The target is the molybdopterin-guanine dinucleotide biosynthesis protein MobA from Micrococcales.

Target sequence: MTDHQPVDGTDHPLADHEPPAPAGAAAHQPVGDDLHRWVLDLVDTLGVDPDAVDIDVLLDLARDVAHAVGRPAVPVTAFLVGCAVGADGGDRVALERAVARVQGRTAVWPGATT

Starting minibinder: SMLKRIFKRIIRQTAADYGDELVSEEEAQLFENLIDAVDDDEKSDTEGVFLIMYLFGIRLGKPKAEKAAAQ

All structures and effects described here are a structural model's predictions, plausible but untested by experiment.

## Positions 42 and 55

What do Glu42→Met and Leu55→Tyr do in the binder's third helix?

They are expected to reduce affinity greatly relative to the starting design, which remains the baseline. Met42 cannot keep glutamate's salt bridge to MobA's Arg71, and the bulkier Tyr55 trades the target's Val39 and Leu42 for its Val43 and Val53. Either edit could be responsible.

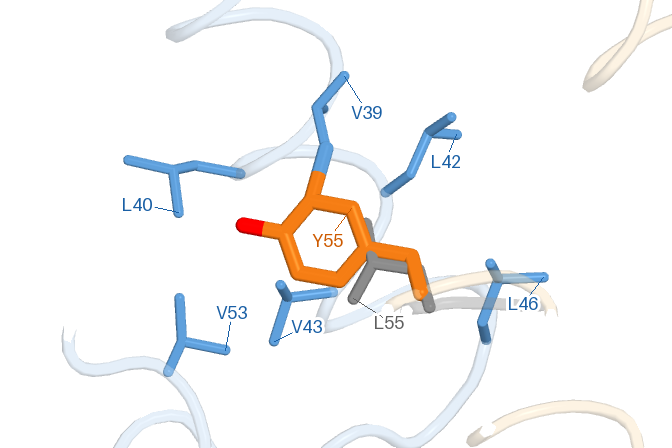
Leu55→Tyr, with the old side chain gray, the new one orange, and target residues including Val39, Leu42 and Val43 blue. Here and below, any dashes link polar atoms that lie close in one sampled model; a bond that most other predictions lack is treated as absent in the text.

## Positions 53 and 54

How does helix 3 take Met53→Ile with Tyr54→Phe?

This mutant is expected to reduce affinity sharply. Branched Ile53 no longer reaches the target's Pro75. Phe54 keeps much of the ring's packing but leaves MobA's Val85 and lacks the hydroxyl that hydrogen-bonds to the backbone of its Ala52. Both edits may contribute.

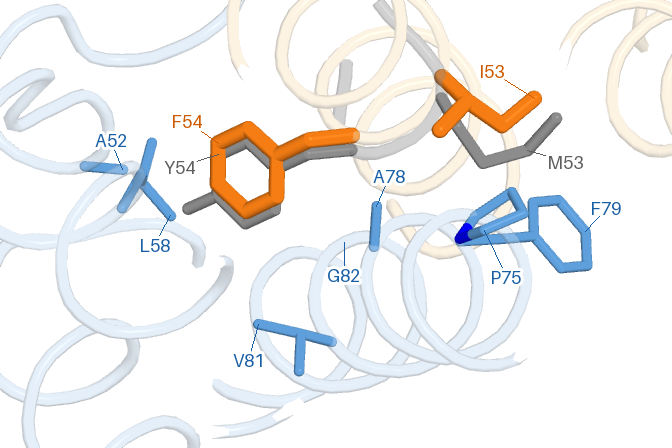
Met53→Ile and Tyr54→Phe near the target's Ala52, Pro75 and Phe79.

## Position 45

What follows from Asp45→Thr alone?

The edit is expected to reduce affinity. Asp45, in helix 3, forms a salt bridge with MobA's Arg71, whereas neutral threonine finds no lasting partner. Helix 1 also shifts its contacts from the target's Arg71 and Pro72 toward its Pro75 and Val76, so the lost charge need not be the cause.

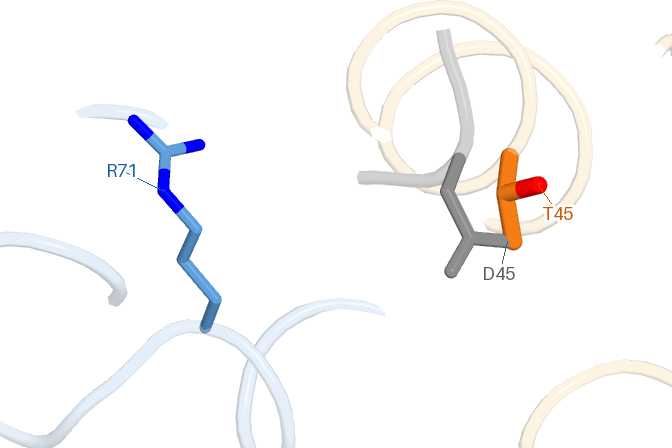
Asp45→Thr beside the target's Arg71.

## Positions 3, 7, 49 and 54

What if Leu3→Val and Phe7→Lys in helix 1 join Val49→Thr and Tyr54→Lys in helix 3?

A large reduction in affinity is expected, and the binder cannot be placed reliably. In the baseline, Tyr54 lies among MobA's Leu58, Val81, Val85 and Leu95. Burying a charged lysine there is probably costly, though the four edits cannot be separated.

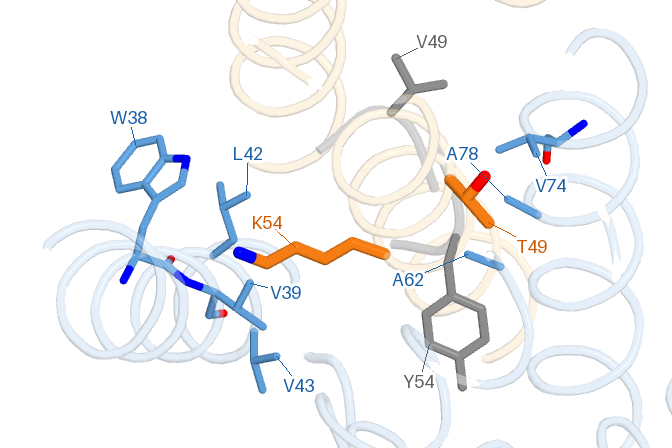
Tyr54→Lys and Val49→Thr laid onto the baseline's pose, with the target's Trp38, Leu42 and Val74.

## Positions 55 and 56

What is the effect of Leu55→Gln plus Phe56→Pro?

The pair is expected to reduce affinity severely, leaving the bound arrangement uncertain. Leu55 normally meets the target's Val39 and Leu42, and Phe56 meets its Phe79. Polar glutamine may suit that greasy surface poorly, while proline, lacking a backbone amide hydrogen, may disrupt helix 3.

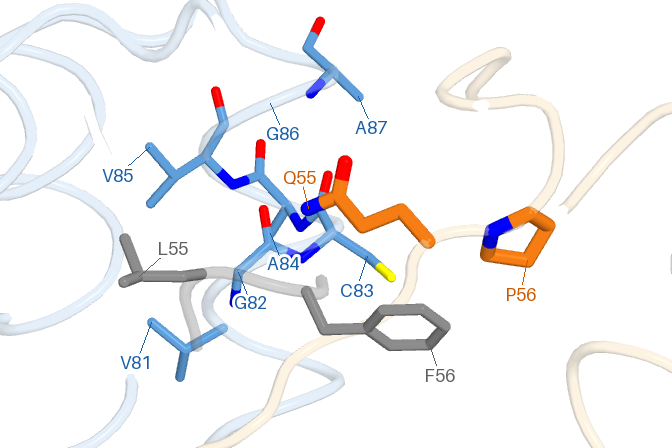
Leu55→Gln and Phe56→Pro superimposed on the baseline's pose, with target residues Val81 through Ala87.

## Position 62

Does Lys62→Gln, in the loop after helix 3, make a difference?

Affinity is expected to stay about the same, and the edit is not kept. Lysine hydrogen-bonds to the backbone of MobA's Gly47 and rests against its Gly86. Glutamine only grazes both, which suggests these loop contacts add little.

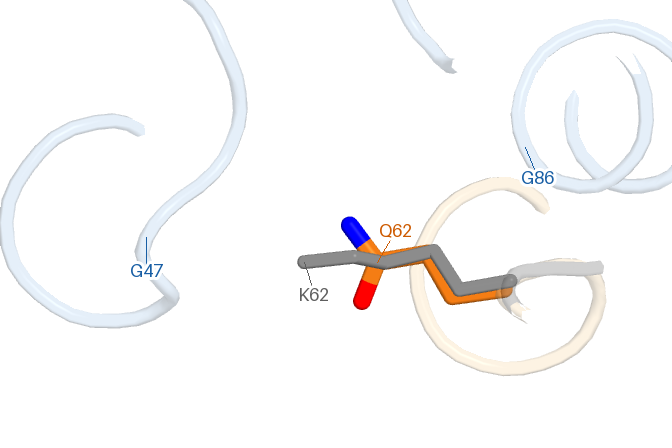
Lys62→Gln near the target's Gly47 and Gly86.

## Position 42

What happens with Glu42→Ala by itself?

Little change in affinity is expected, so the baseline keeps Glu42. Alanine gives up the salt bridge to the target's Arg71 and scarcely reaches it. That charge pair appears dispensable, perhaps because water competes well for both partners.

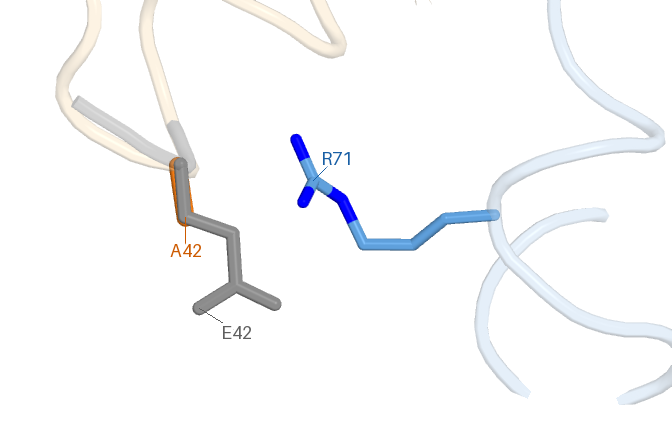
Glu42→Ala next to the target's Arg71.

## Positions 3 and 34

How do Leu3→Phe in helix 1 and Leu34→Met in helix 2 fare?

Together they are expected to reduce affinity. Phe3 keeps MobA's Arg71 and adds its Pro75, while Met34 still meets the target's Trp38 and Leu42. However, the binder's Thr46 and Val49 lose the target's Val74 and Pro75, respectively. The larger ring may crowd helix 3, although methionine could share the blame.

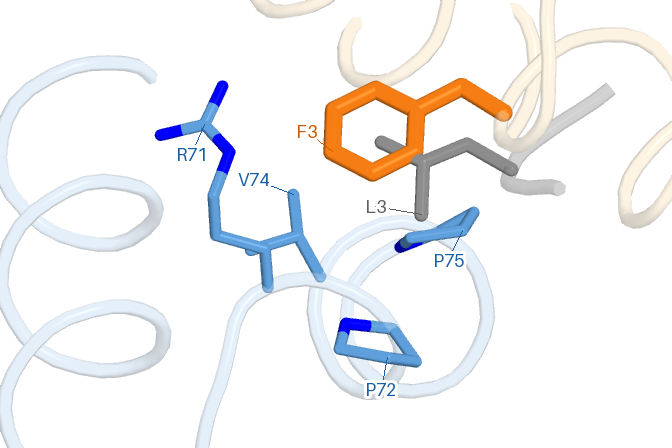
Leu3→Phe among the target's Arg71, Pro72, Val74 and Pro75.

## Positions 2, 31, 47 and 58

What comes of Met2→Lys, Phe31→Tyr, Glu47→Lys and Ile58→Val, spread over all three helices?

Reduced affinity is expected. Lys2 lets go of the target's Pro72, and Lys47 replaces a salt bridge to its Arg63 with a potentially repulsive positive charge. These seem likelier causes than Tyr31, which settles against MobA's Leu46, or Val58, which preserves isoleucine's contacts.

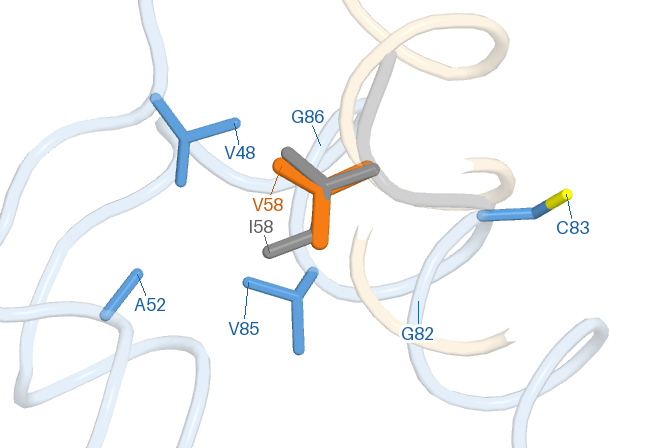
Ile58→Val with the target's Val48, Gly82 and Val85.

## Positions 10, 47, 57 and 61

What about combining Ile10→Trp, Glu47→Ile, Gly57→Gln and Gly61→Phe?

This mutant is expected to reduce affinity greatly, and no dependable complex emerges. In the baseline, Gly57 in helix 3 and Gly61 just beyond it form backbone hydrogen bonds with MobA's Cys83 and Ala87, where added side chains might clash. Extra bulk against the target's Val76 and Phe79 from Trp10, or losing the charge of the binder's Glu47, could also matter.

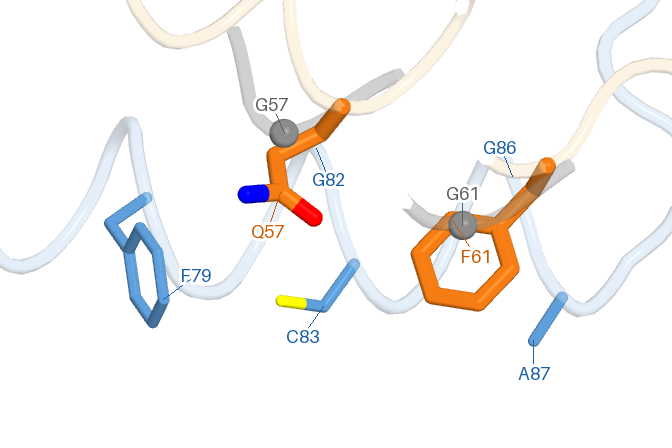
Gly57→Gln and Gly61→Phe near the target's Phe79, Cys83 and Ala87.

## Positions 51 and 55

How does helix 3 respond to Leu51→Ala with Leu55→Phe?

The combination is expected to reduce affinity steeply. Alanine is too short to replace leucine's packing against the target's Leu35, Leu58 and Leu59. Phe55 spreads further, adding MobA's Val43, Leu46, Val48 and Val53, but wider contact there apparently cannot offset a gap one helical turn away, or brings strain of its own.

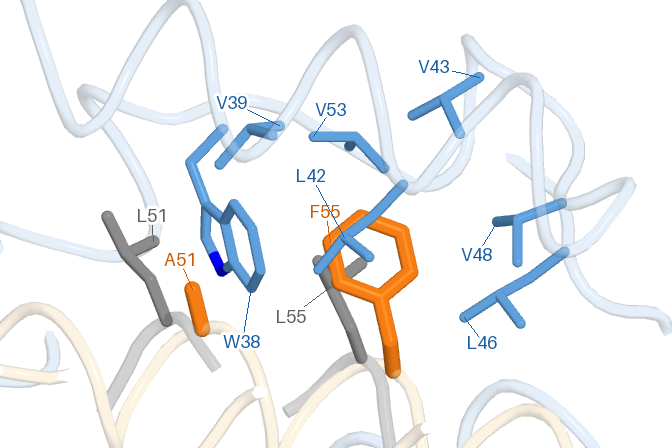
Leu51→Ala and Leu55→Phe with the target's Trp38, Val39, Leu42 and Val43.

## Position 47

What does Glu47→Tyr do on its own?

It is expected to reduce affinity. Tyrosine still lies against MobA's Leu59 but cannot form the salt bridge with its Arg63, and helix 1 slips off the target's Arg71 and Pro72. The lysine and isoleucine mutants also fell behind, consistent with a preference for negative charge at this helix 3 position.

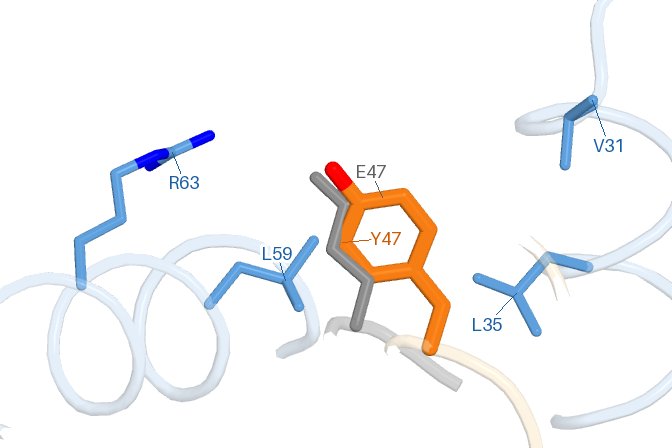
Glu47→Tyr beside the target's Leu59 and Arg63.

## Position 51

Where does the single edit Leu51→Tyr lead?

It is expected to reduce affinity by a wide margin. Tyrosine retains the target's Leu58 and reaches its Val39, but loses its Leu35 and Leu59, and helix 1 again shifts its contacts. This aliphatic patch seems to fit leucine better than a long, flat ring with a polar tip.

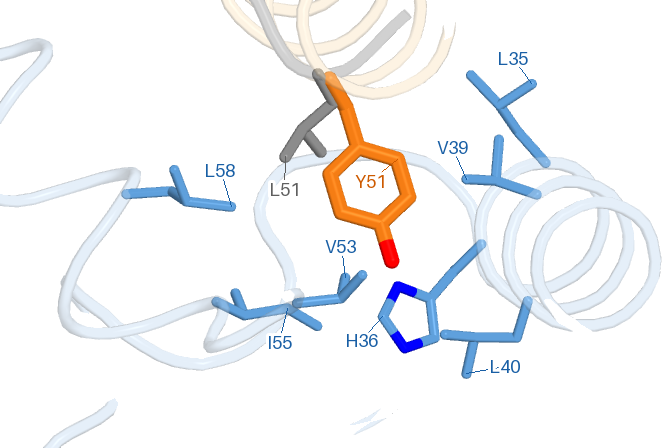
Leu51→Tyr among the target's Leu35, Val39 and Leu58.

## Positions 14, 49, 51 and 55

What if Thr14→Ile in helix 1 accompanies Val49→Gln, Leu51→Met and Leu55→His in helix 3?

Greatly reduced affinity is expected, with a placement too uncertain for new contacts to be read. Val49 had covered MobA's Pro75, and the two leucines had faced its leucine- and valine-rich surface. Making this binder face more polar is a plausible cause, but no edit is isolated.

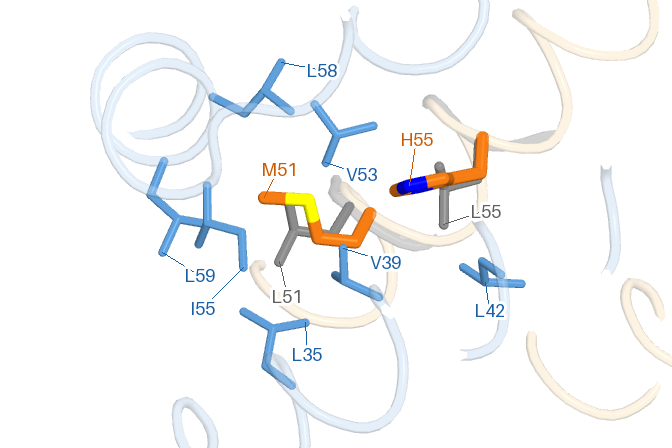
Leu51→Met and Leu55→His near the target's Leu35, Val39, Leu42 and Leu58.

## Position 3

Does swapping isomers with Leu3→Ile matter?

Yes, it is expected to reduce affinity. The side chain moves from MobA's Arg71 to its Pro75. The binder's Met2 and Ile6 lose the target's Pro72, and Ile10 loses the target's Val76. Branching closer to the backbone may change how helix 1 sits.

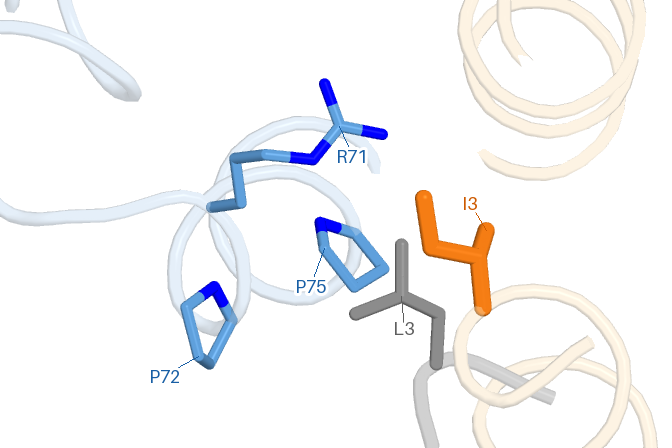
Leu3→Ile with the target's Arg71, Pro72 and Pro75.

## Position 7

How does Phe7→Ala in helix 1 turn out?

It is expected to enhance affinity, and this mutant becomes the baseline. Both side chains merely brush MobA's Pro75, but the binder's Leu3 now reaches the target's Val74, and Ile10 gains the target's Pro75. Removing a bulky, little-used ring probably lets its neighbors fit more closely.

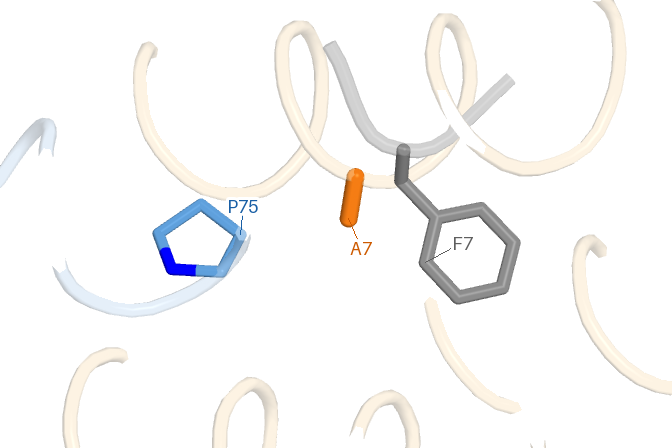
Phe7→Ala beside the target's Pro75.

## Position 55

With Ala7 in place, what does Leu55→Met do?

Affinity is expected to be essentially unchanged, so Leu55 stays. Methionine keeps the target's Val39 and exchanges its Leu42 for its Val43 and Val53, while nearby binder residues both gain and lose contacts. A flexible, nonpolar replacement seems to make an even trade.

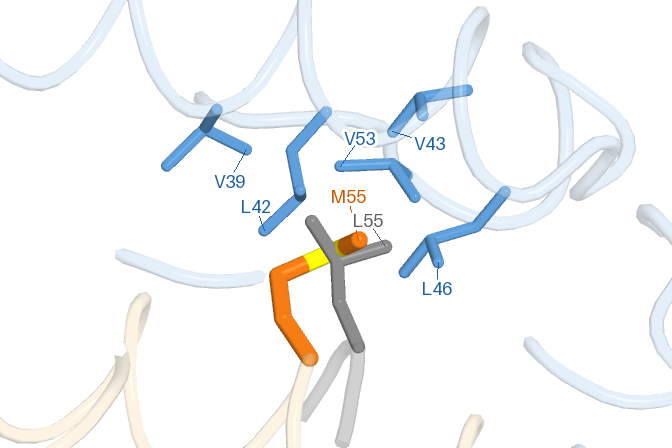
Leu55→Met among the target's Val39, Leu42, Val43 and Val53.

## Positions 39, 45, 58 and 60

What results from Asp39→Pro in a loop, with Asp45→Leu, Ile58→Val and Leu60→Phe in helix 3?

The set is expected to enhance affinity, and all four edits enter the baseline. The contacts do not explain why. Val58 keeps isoleucine's partners, while binder positions 39, 45 and 60 lose MobA's Val31, Arg71 and Phe79, respectively. The backbone bond from Gly57 to the target's Cys83 also disappears. Proline might stiffen the loop, and leucine favors a helix more than aspartate or threonine does, but neither can be credited alone.

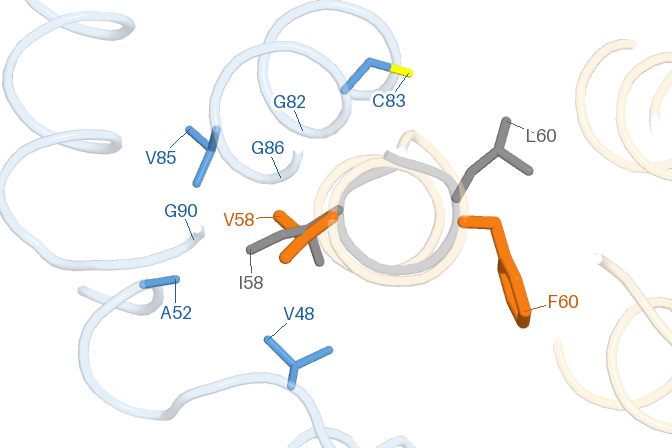
Ile58→Val and Leu60→Phe with the target's Val48, Gly82, Cys83 and Val85.

## Positions 20 and 58

How do Asp20→Pro in a loop and Val58→Leu in helix 3 compare with that baseline?

They are expected to enhance affinity, and both are kept. The binder's Leu58 loses a backbone hydrogen bond to MobA's Gly82 but adds the target's Ala52 to its packing partners, and the binder's Arg59 gains the target's Val48. Leucine may fill this site more fully. Position 20 makes no lasting target contact before or after, so any help from proline is presumably indirect.

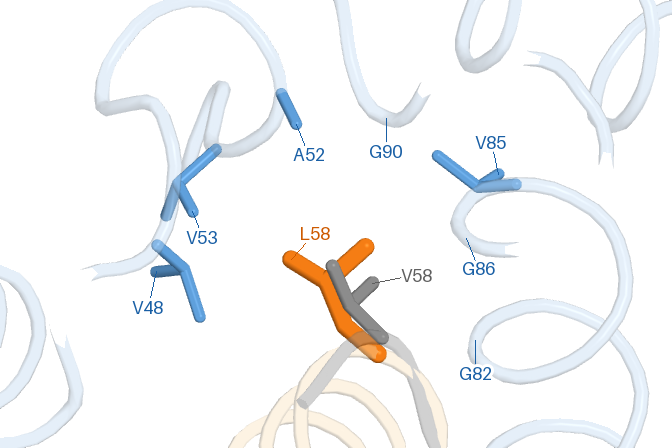
Val58→Leu among the target's Val48, Ala52, Gly82 and Val85.

## The resulting design

Which design comes out best overall?

The last mutant does, carrying Phe7→Ala, Asp20→Pro, Asp39→Pro, Asp45→Leu, Ile58→Leu and Leu60→Phe. Together these edits are expected to enhance affinity greatly over the start, and the interface is modelled with confidence.

Final sequence: SMLKRIAKRIIRQTAADYGPELVSEEEAQLFENLIDAVPDDEKSLTEGVFLIMYLFGLRFGKPKAEKAAAQ

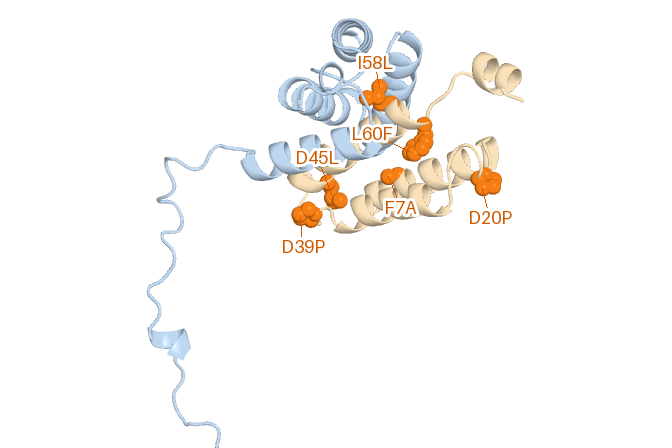
The whole final complex, with the target pale blue, the binder pale orange and side chains that differ from the start as orange spheres.

## What MobA wants

What do the predictions favor in a binder?

They favor a largely nonpolar face on helix 3. Leu51 has the clearest support, fitting the target's Leu35, Leu58 and Leu59. Position 55 accepts leucine or methionine, and position 58 suits an aliphatic side chain, leucine in the best design. Tyr54 combines ring packing with a hydrogen bond to MobA's Ala52, though it is never edited alone. The binder's Phe50, Met53 and Phe56 complete this face, against the target's Ala62, Pro75 and Phe79, respectively.

Around that core, the predictions favor an acidic residue at binder position 47, opposite MobA's Arg63, whereas salt bridges to its Arg71 can be given up. Helix 1 does best with leucine at position 3 and a small side chain at 7.

They disfavor tyrosine at binder positions 47 and 51, threonine at 45 and isoleucine at 3. On the weaker evidence of combined edits, they also argue against new polar or charged groups in the nonpolar face, alanine at 51, rings at 55, proline within helix 3, and bulky replacements for the binder's Gly57 and Gly61.